The target is a DUF6538 domain-containing protein from Pacificimonas flava.

Target sequence: MPGPWPHPRSGMFYFRKAIPKDLRPWFEGRHEVKISLQTSDLELARARYAELDAECRQKLILAKSASSHT

Starting nanobody, numbered sequentially like the target: QVQLQESGGGLVQAGGSLRLSCAASGRTDSIFAMGWFRQAPGKEREFVATILWEIGLPYYTDSVKGRFTISRDNAKNTVYLQMNSLKPDDTAVYYCAAIVRYSSDYRRPGSYDYWGQGTQVTVSS

Predicted starting complex, target first:
Amino acid sequence: MPGPWPHPRSGMFYFRKAIPKDLRPWFEGRHEVKISLQTSDLELARARYAELDAECRQKLILAKSASSHT
Amino acid sequence: QVQLQESGGGLVQAGGSLRLSCAASGRTDSIFAMGWFRQAPGKEREFVATILWEIGLPYYTDSVKGRFTISRDNAKNTVYLQMNSLKPDDTAVYYCAAIVRYSSDYRRPGSYDYWGQGTQVTVSS
């Protein structure tokens, strides 16, 4: 199951999501969204991951809609 | 650790436009969100707009939807507020603010860790 990514040095969790190639123009050409969850507590990290995943999914839906407008 | 410098305020007639800028400096690699609040004399500081930095998803207060646009330039660590169709009720000091700690409430001033000094926007009737 996709979930928080633990940084190997600090143990701090991150939200990481790959950006589909065709949607990268809507993300300044970036290949991934990577955001610190600012915690090493897995349960808190999972809660924060779920919040950011919802926000990122909303942005991807908008970008997908705009990119198929041709 | 993060310094915020607003610019672009001024005097404008109703119906006019202004573009505010806020440049972030210092430890900017941890910015979670940046946005704008405003405060008119005798009123509480109110939320205007914010953008989630890495995702690029904007949020607006209802009274500015369709008139104001927030955007960002990652390379310059700068957030912009394009204000169109300005009304006298928009007259206020506009403050840039940044969140560097995790927050799920981007409309609350208490969620913001760093603040600029403010820039005056005056809309004459």
């Amino acid at each position: 199951m996709p979930g928080p990514w633990p940084h190997p040095r600090s143990g701090m969790f991150y939200f990481r999501k790959a950006i589909p190639k065709d949607l990268r123009p809507w993300f300044e050409g970036r290949h991934e969204v990577k955001i610190s969850l600012q915690t090493s507590d897995l349960e808190l990290a999972r809660a924060r991951y779920a919040e950011l995943d919802a926000e990122c999914r909303q942005k991807l839906i908008l970008a997908k809609s705009a990119s198929s407008h041709t | 650790q993060v310094q915020l410098q607003e610019s672009g305020g001024g005097l404008v007639q109703a119906g006019g436009s202004l573009r505010l800028s806020c440049a972030a400096s210092g430890r900017t690699d941890s910015i979670f969100a940046m946005g704008w609040f405003r405060q008119a004399p005798g009123k509480e500081r109110e939320f205007v707009a914010t953008i989630l930095w890495e995702i690029g998803l904007p949020y607006y207060t209802d009274s500015v939807k369709g008139r104001f646009t927030i955007s960002r330039d990652n390379a310059k660590n700068t957030v912009y507020l394009q204000m169109n169709s300005l009304k006298p009720d928009d007259t206020a000091v506009y403050y840039c603010a940044a969140i560097v700690r995790y927050s799920s409430d981007y409309r609350r001033p208490g969620s913001y860790d760093y603040w600029g000094q403010g820039t005056q926007v005056t809309v004459s009737s």

All structures and binding effects described here are computed predictions, not measurements.

## Mutant 1: F32Y

F32Y is expected to be a weaker binder than the starting design, our current lead. In CDR1, F32 rests against target I35 and L52. Tyrosine adds a hydroxyl that may be costly to bury between these nonpolar side chains, but the mutant cannot be placed reliably enough to tell.

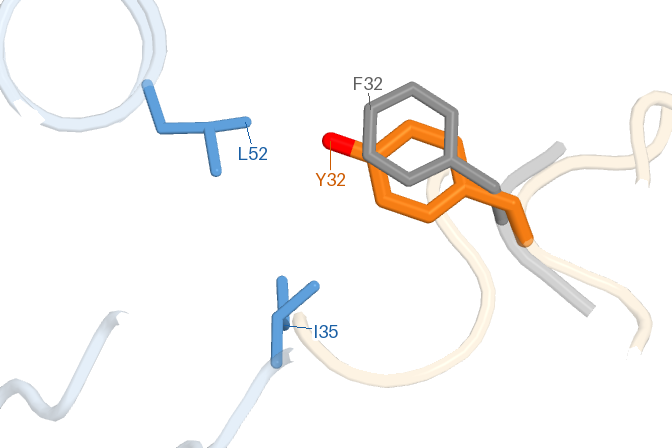
F32Y beside target I35 and L52, with the old side chain in gray, the new one in orange and target residues in blue. In every panel, a dashed line is a polar contact in that particular model; the discussion ignores those that don't recur across predictions.

## Mutant 2: S104Y

With S104Y in CDR3, predicted binding stays about level with the current lead. The serine only grazes target E51, whereas the tyrosine lies against target E51, L52 and E55. Extra contact is not automatically a gain, perhaps because covering charged groups has its own cost. S104 stays.

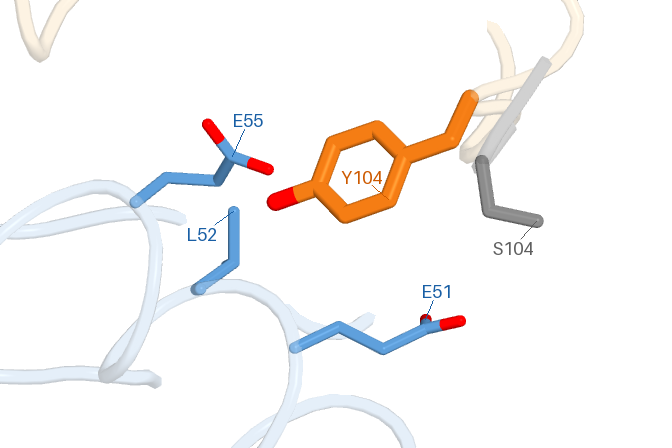
S104Y with target E51, L52 and E55.

## Mutant 3: F32L

The F32L mutant is expected to bind more weakly than the current lead, and its position on the target is uncertain. Leucine is nonpolar, but it is smaller than phenylalanine and may cover target I35 and L52 less well.

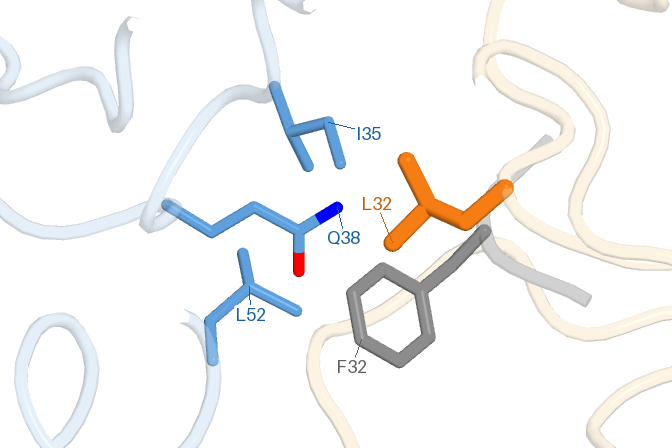
F32L with target I35, Q38 and L52.

## Mutant 4: I55V

I55V in CDR2 gives what is expected to be a weaker binder. I55 nestles among target I35, E55, C56 and K59, and its backbone hydrogen-bonds to that lysine. Valine is one carbon shorter and could leave a gap, although no dependable model of the complex shows this.

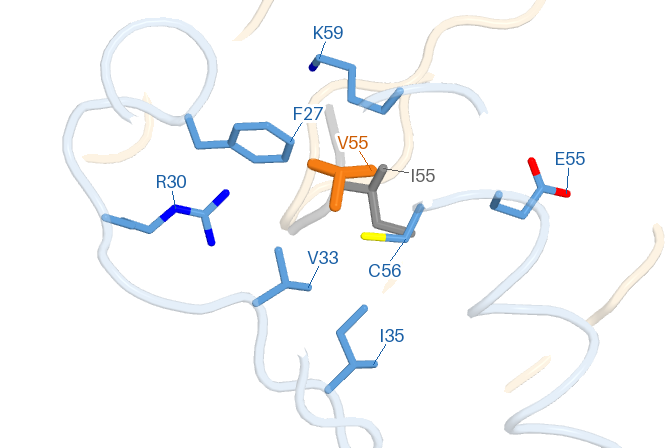
I55V laid onto the earlier design's pose, with target F27, R30, V33, I35, E55, C56 and K59.

## Mutant 5: L57D

Predicted binding falls sharply with L57D. This CDR2 leucine lies along target E55, Q58 and K59, polar residues whose carbon stems still offer a packing surface. The mutant has no well-defined pose, but aspartate probably gives up that packing while bringing a negative charge near the target's E55.

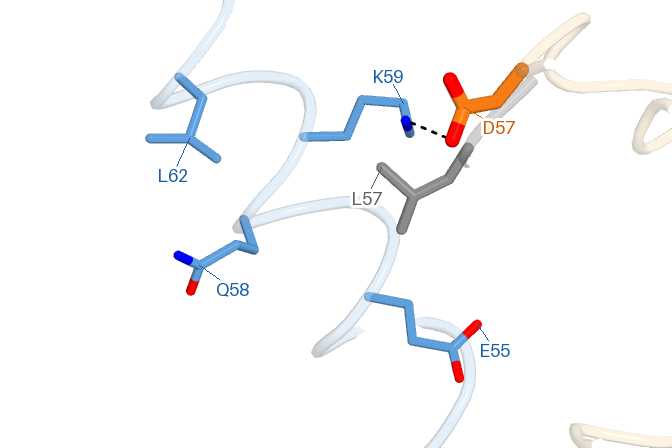
L57D with target E55, Q58, K59 and L62.

## Mutant 6: Y102H

Y102H is expected to be a much weaker binder. In CDR3, Y102 packs against target R48 and L52 and hydrogen-bonds to target E51 and the backbone of R48, while its own backbone bonds to target Q38. Histidine is likely too short to span this network, and the mutant finds no convincing placement.

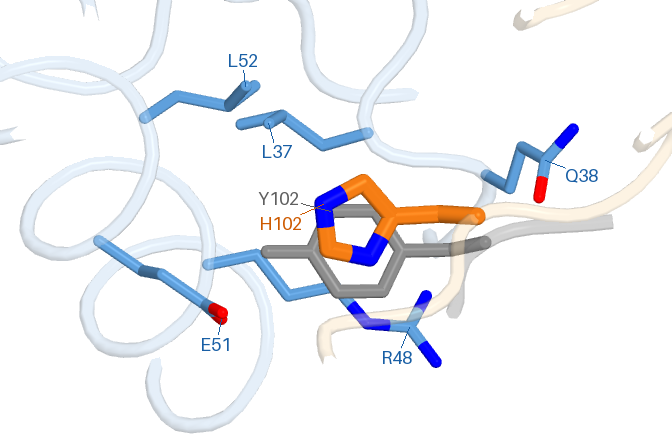
Y102H with target L37, Q38, R48, E51 and L52.

## Mutant 7: L52W/Y102R

Together, L52W and Y102R are expected to make a far weaker binder. Tryptophan adds bulk where the binder's L52, in CDR2, touches target E55. Arginine removes the Y102 ring and may put a positive charge beside target R48. The new contacts are uncertain, and the loss cannot be pinned on either replacement.

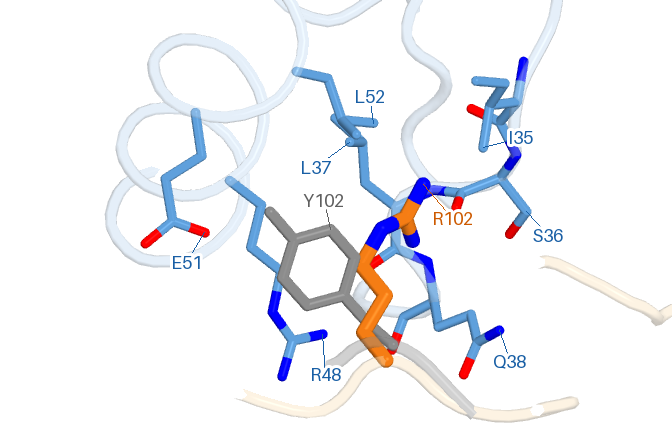
Y102R from the double mutant, laid onto the earlier design's pose, with target I35, S36, L37, Q38, R48, E51 and L52.

## Mutant 8: F32I

F32I is expected to bind more weakly than the current lead, again without a reliable pose. Tyrosine, leucine and isoleucine all fall short here, which suggests that target I35 and L52 suit a flat, wholly nonpolar ring.

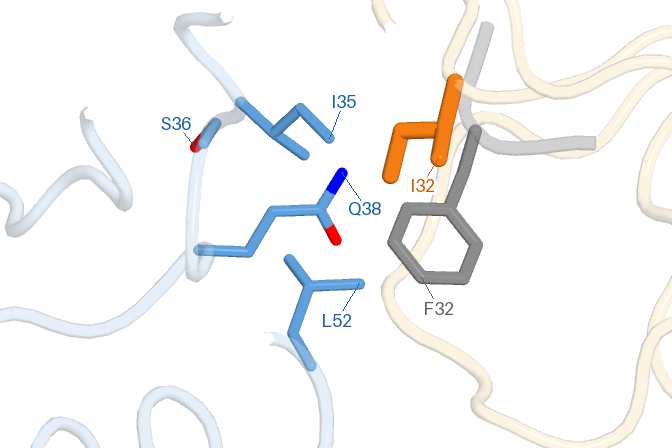
F32I with target I35, S36, Q38 and L52.

## Mutant 9: I55E/Y59K

A much weaker binder is expected from I55E/Y59K. The first replacement puts an acid where isoleucine packed, close to the target's own E55. The second removes the CDR2 tyrosine that hydrogen-bonds to that same glutamate. Burying a charge at binder position 55 is a plausible problem, but the pose is unresolved and the two effects cannot be separated.

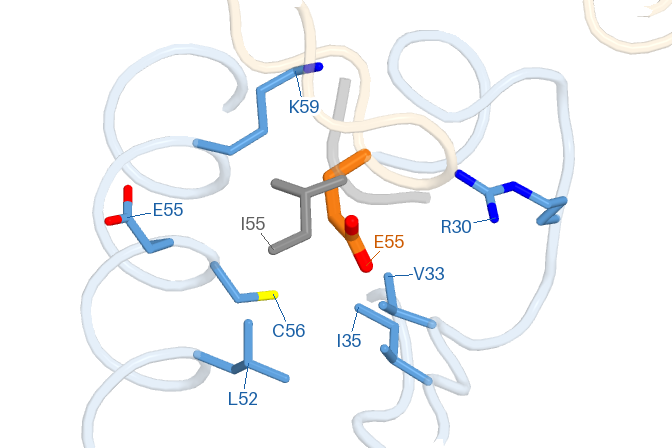
I55E from the double mutant, laid onto the earlier design's pose, with target R30, V33, I35, L52, E55, C56 and K59.

## Mutant 10: I55F/V100Q

The I55F/V100Q mutant is expected to be a weaker binder. Phenylalanine may crowd the space that I55 fills. V100, in CDR3, bonds to target Q38 through its backbone, which glutamine could in principle also do. With two replacements and no trustworthy pose, the cause remains open, and the starting design is still the current lead.

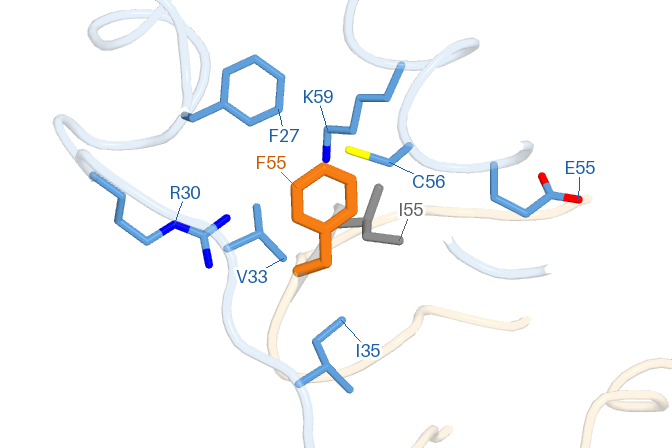
I55F from the double mutant, with target F27, R30, V33, I35, E55, C56 and K59.

## Mutant 11: Y59R/G110S

Y59R/G110S is expected to be a stronger binder and becomes the current lead. Where Y59 made a hydrogen bond to target E55, R59 forms a salt bridge with it and also hydrogen-bonds to target Q58. Position 110, in CDR3, makes no lasting target contact as glycine or serine. The contacts point toward the arginine, though this mutant alone cannot assign the credit.

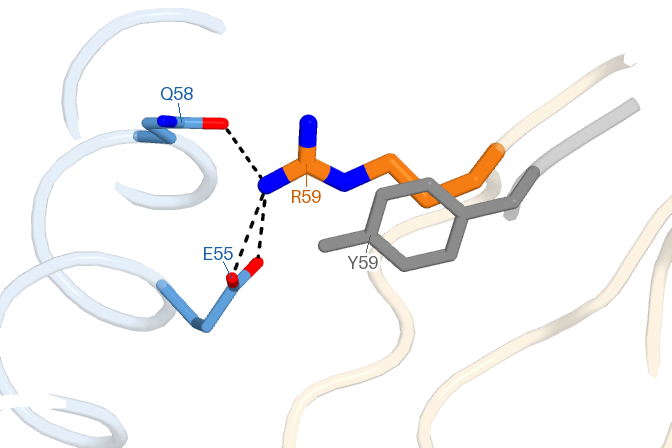
Y59R from the double mutant, with target E55 and Q58.

## Mutant 12: Y106R

Adding Y106R gives what is expected to be a stronger binder still, so it is carried forward. The CDR3 tyrosine had no stable contact with the target, but arginine reaches target E55 and forms a salt bridge. Binder S104 also gains a hydrogen bond to target E51. This acidic face of the target helix appears to welcome a long, positive side chain.

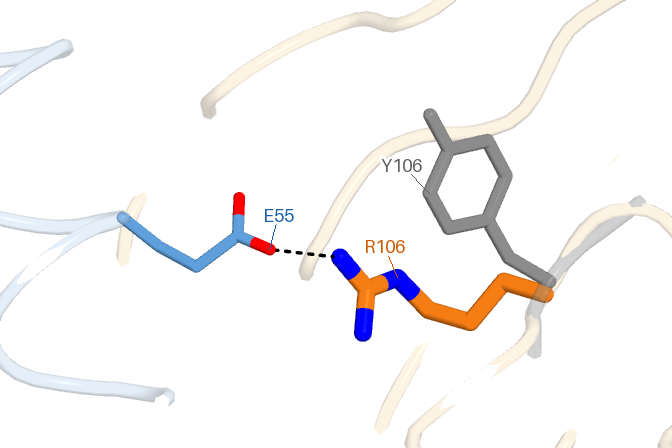
Y106R with target E55.

## Mutant 13: L52Y/R101S

Against the current lead, L52Y/R101S is expected to be a far weaker binder. The new tyrosine keeps the leucine's contact with target E55, adds a hydrogen bond to it and reaches the target's L52. Position 101 in CDR3 only brushes target Q38, before and after. These contacts do not explain the loss, and either replacement could be responsible.

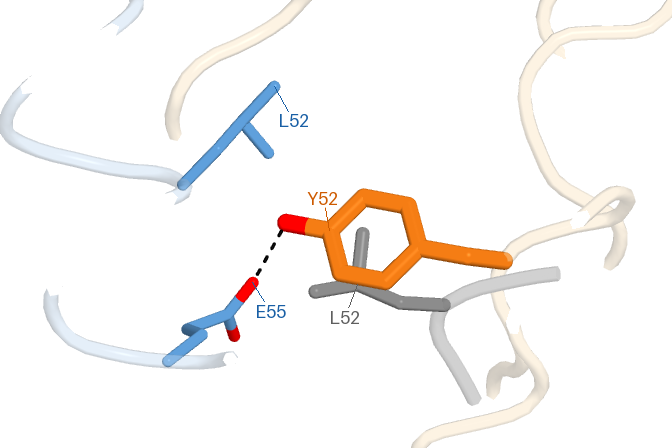
L52Y from the double mutant, with the target's L52 and E55.

## Mutant 14: S110G

Reverting with S110G leaves predicted binding essentially unchanged. Neither residue stays in touch with the target, which suggests that Y59R supplied the gain in mutant 11. The current lead keeps S110.

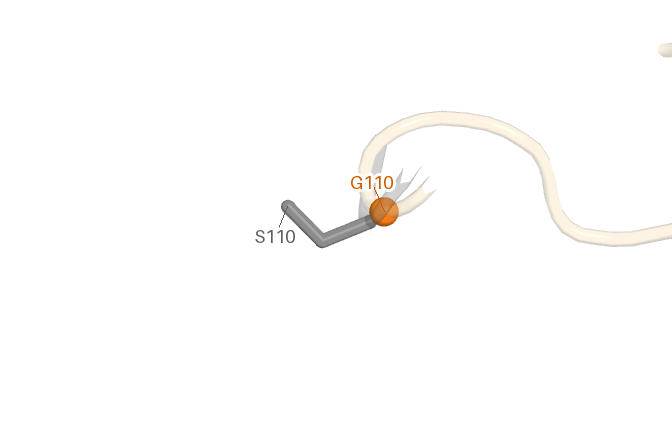
S110G, with no target residue close enough to be drawn.

## Mutant 15: E54I

E54I in CDR2 is expected to yield a stronger binder, and it becomes the current lead. The glutamate touched target I35 and held target R30 by a salt bridge and a backbone hydrogen bond. Isoleucine trades those bonds for packing against target R30, V33 and I35. Nonpolar contact here seems to be worth more than the charge pair.

Other contacts shift too. In the binder's framework, R72 now packs against target E28 and the N74 backbone bonds to it, although D73 brings a like charge close. Meanwhile, target E55 loses its contact with binder I55 and its salt bridge with binder R59.

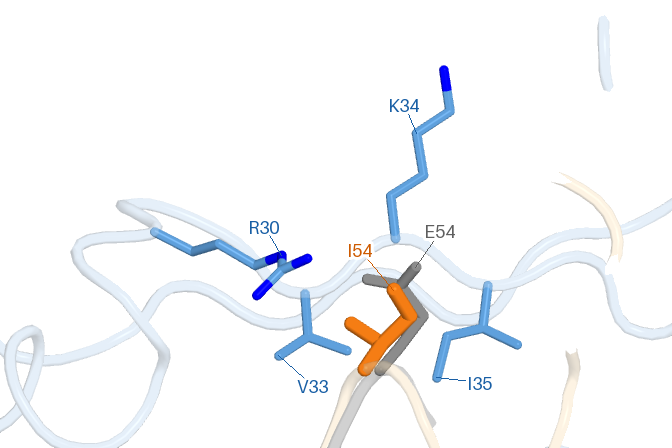
E54I with target R30, V33, K34 and I35.

## Mutant 16: Y102V

With Y102V, the design is expected to be a much weaker binder, and its pose becomes uncertain. Valine has no ring to lay against target Q38, R48 and L52, and no hydroxyl for hydrogen bonding. As with histidine, the result suggests that this site needs tyrosine's full reach.

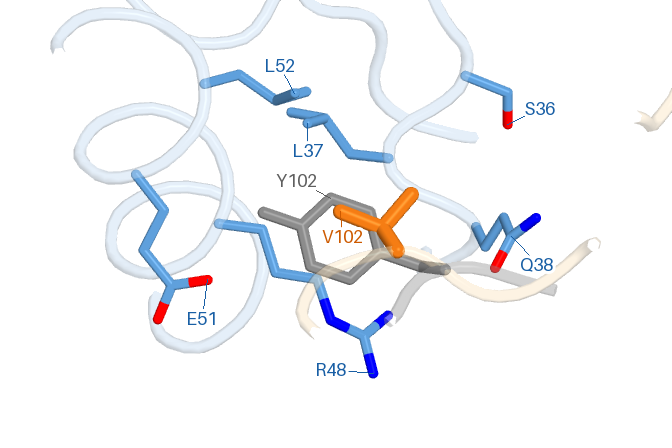
Y102V with target S36, L37, Q38, R48, E51 and L52.

## Mutant 17: L57Y

L57Y is expected to bind about as well as the current lead. The ring keeps contact with target Q58 and K59 and trades target E55 for L62. Binder I55 gains contact with target L52, and binder R59 regains its salt bridge with target E55, yet there is no net benefit. The position seems to tolerate a large, uncharged side chain, and L57 is retained.

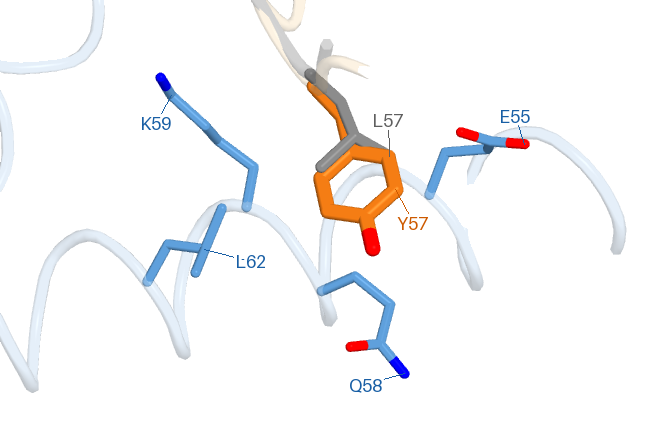
L57Y with target E55, Q58, K59 and L62.

## What this target wants

The best design carries E54I/Y59R/Y106R/G110S. It is expected to be a much stronger binder than the starting nanobody, and its interface is modelled with confidence.

Final sequence: QVQLQESGGGLVQAGGSLRLSCAASGRTDSIFAMGWFRQAPGKEREFVATILWIIGLPRYTDSVKGRFTISRDNAKNTVYLQMNSLKPDDTAVYYCAAIVRYSSDRRRPSSYDYWGQGTQVTVSS

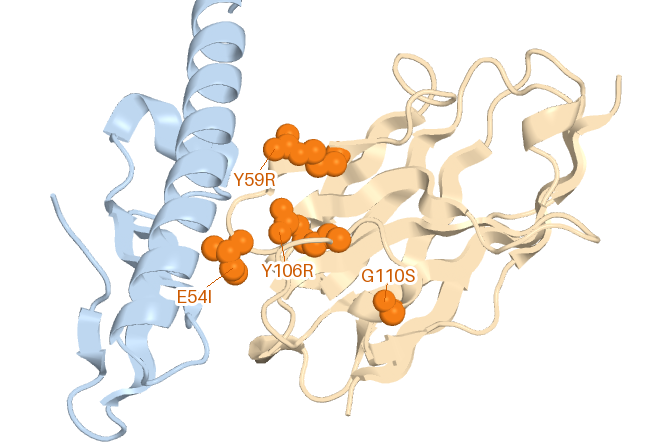
The whole final complex, with the target in pale blue, the binder in pale orange and the side chains that differ from the start as orange spheres.

The predictions favor closely fitted nonpolar side chains around target I35: phenylalanine at binder position 32 and isoleucine at 54 and 55. They also favor tyrosine at 102, combining packing against target R48 and L52 with hydrogen bonds. Binder position 57 takes leucine or tyrosine along target Q58 and K59.

On the polar face of the target helix, arginine is favored at binder positions 59 and 106. In the final model, R106 pairs with target E55, R59 bonds to target Q58, and the small S104 bonds to target E51. Backbone bonds from binder G56 and V100 to target K59 and Q38, and framework contacts with target E28, round out the interface.

The predictions argue against shortening binder I55 or Y102, exchanging F32 even for similar residues, and placing acids at binder positions 54 or 57. Larger rings at binder position 52 appear only in weaker double mutants, so leucine is the cautious choice there.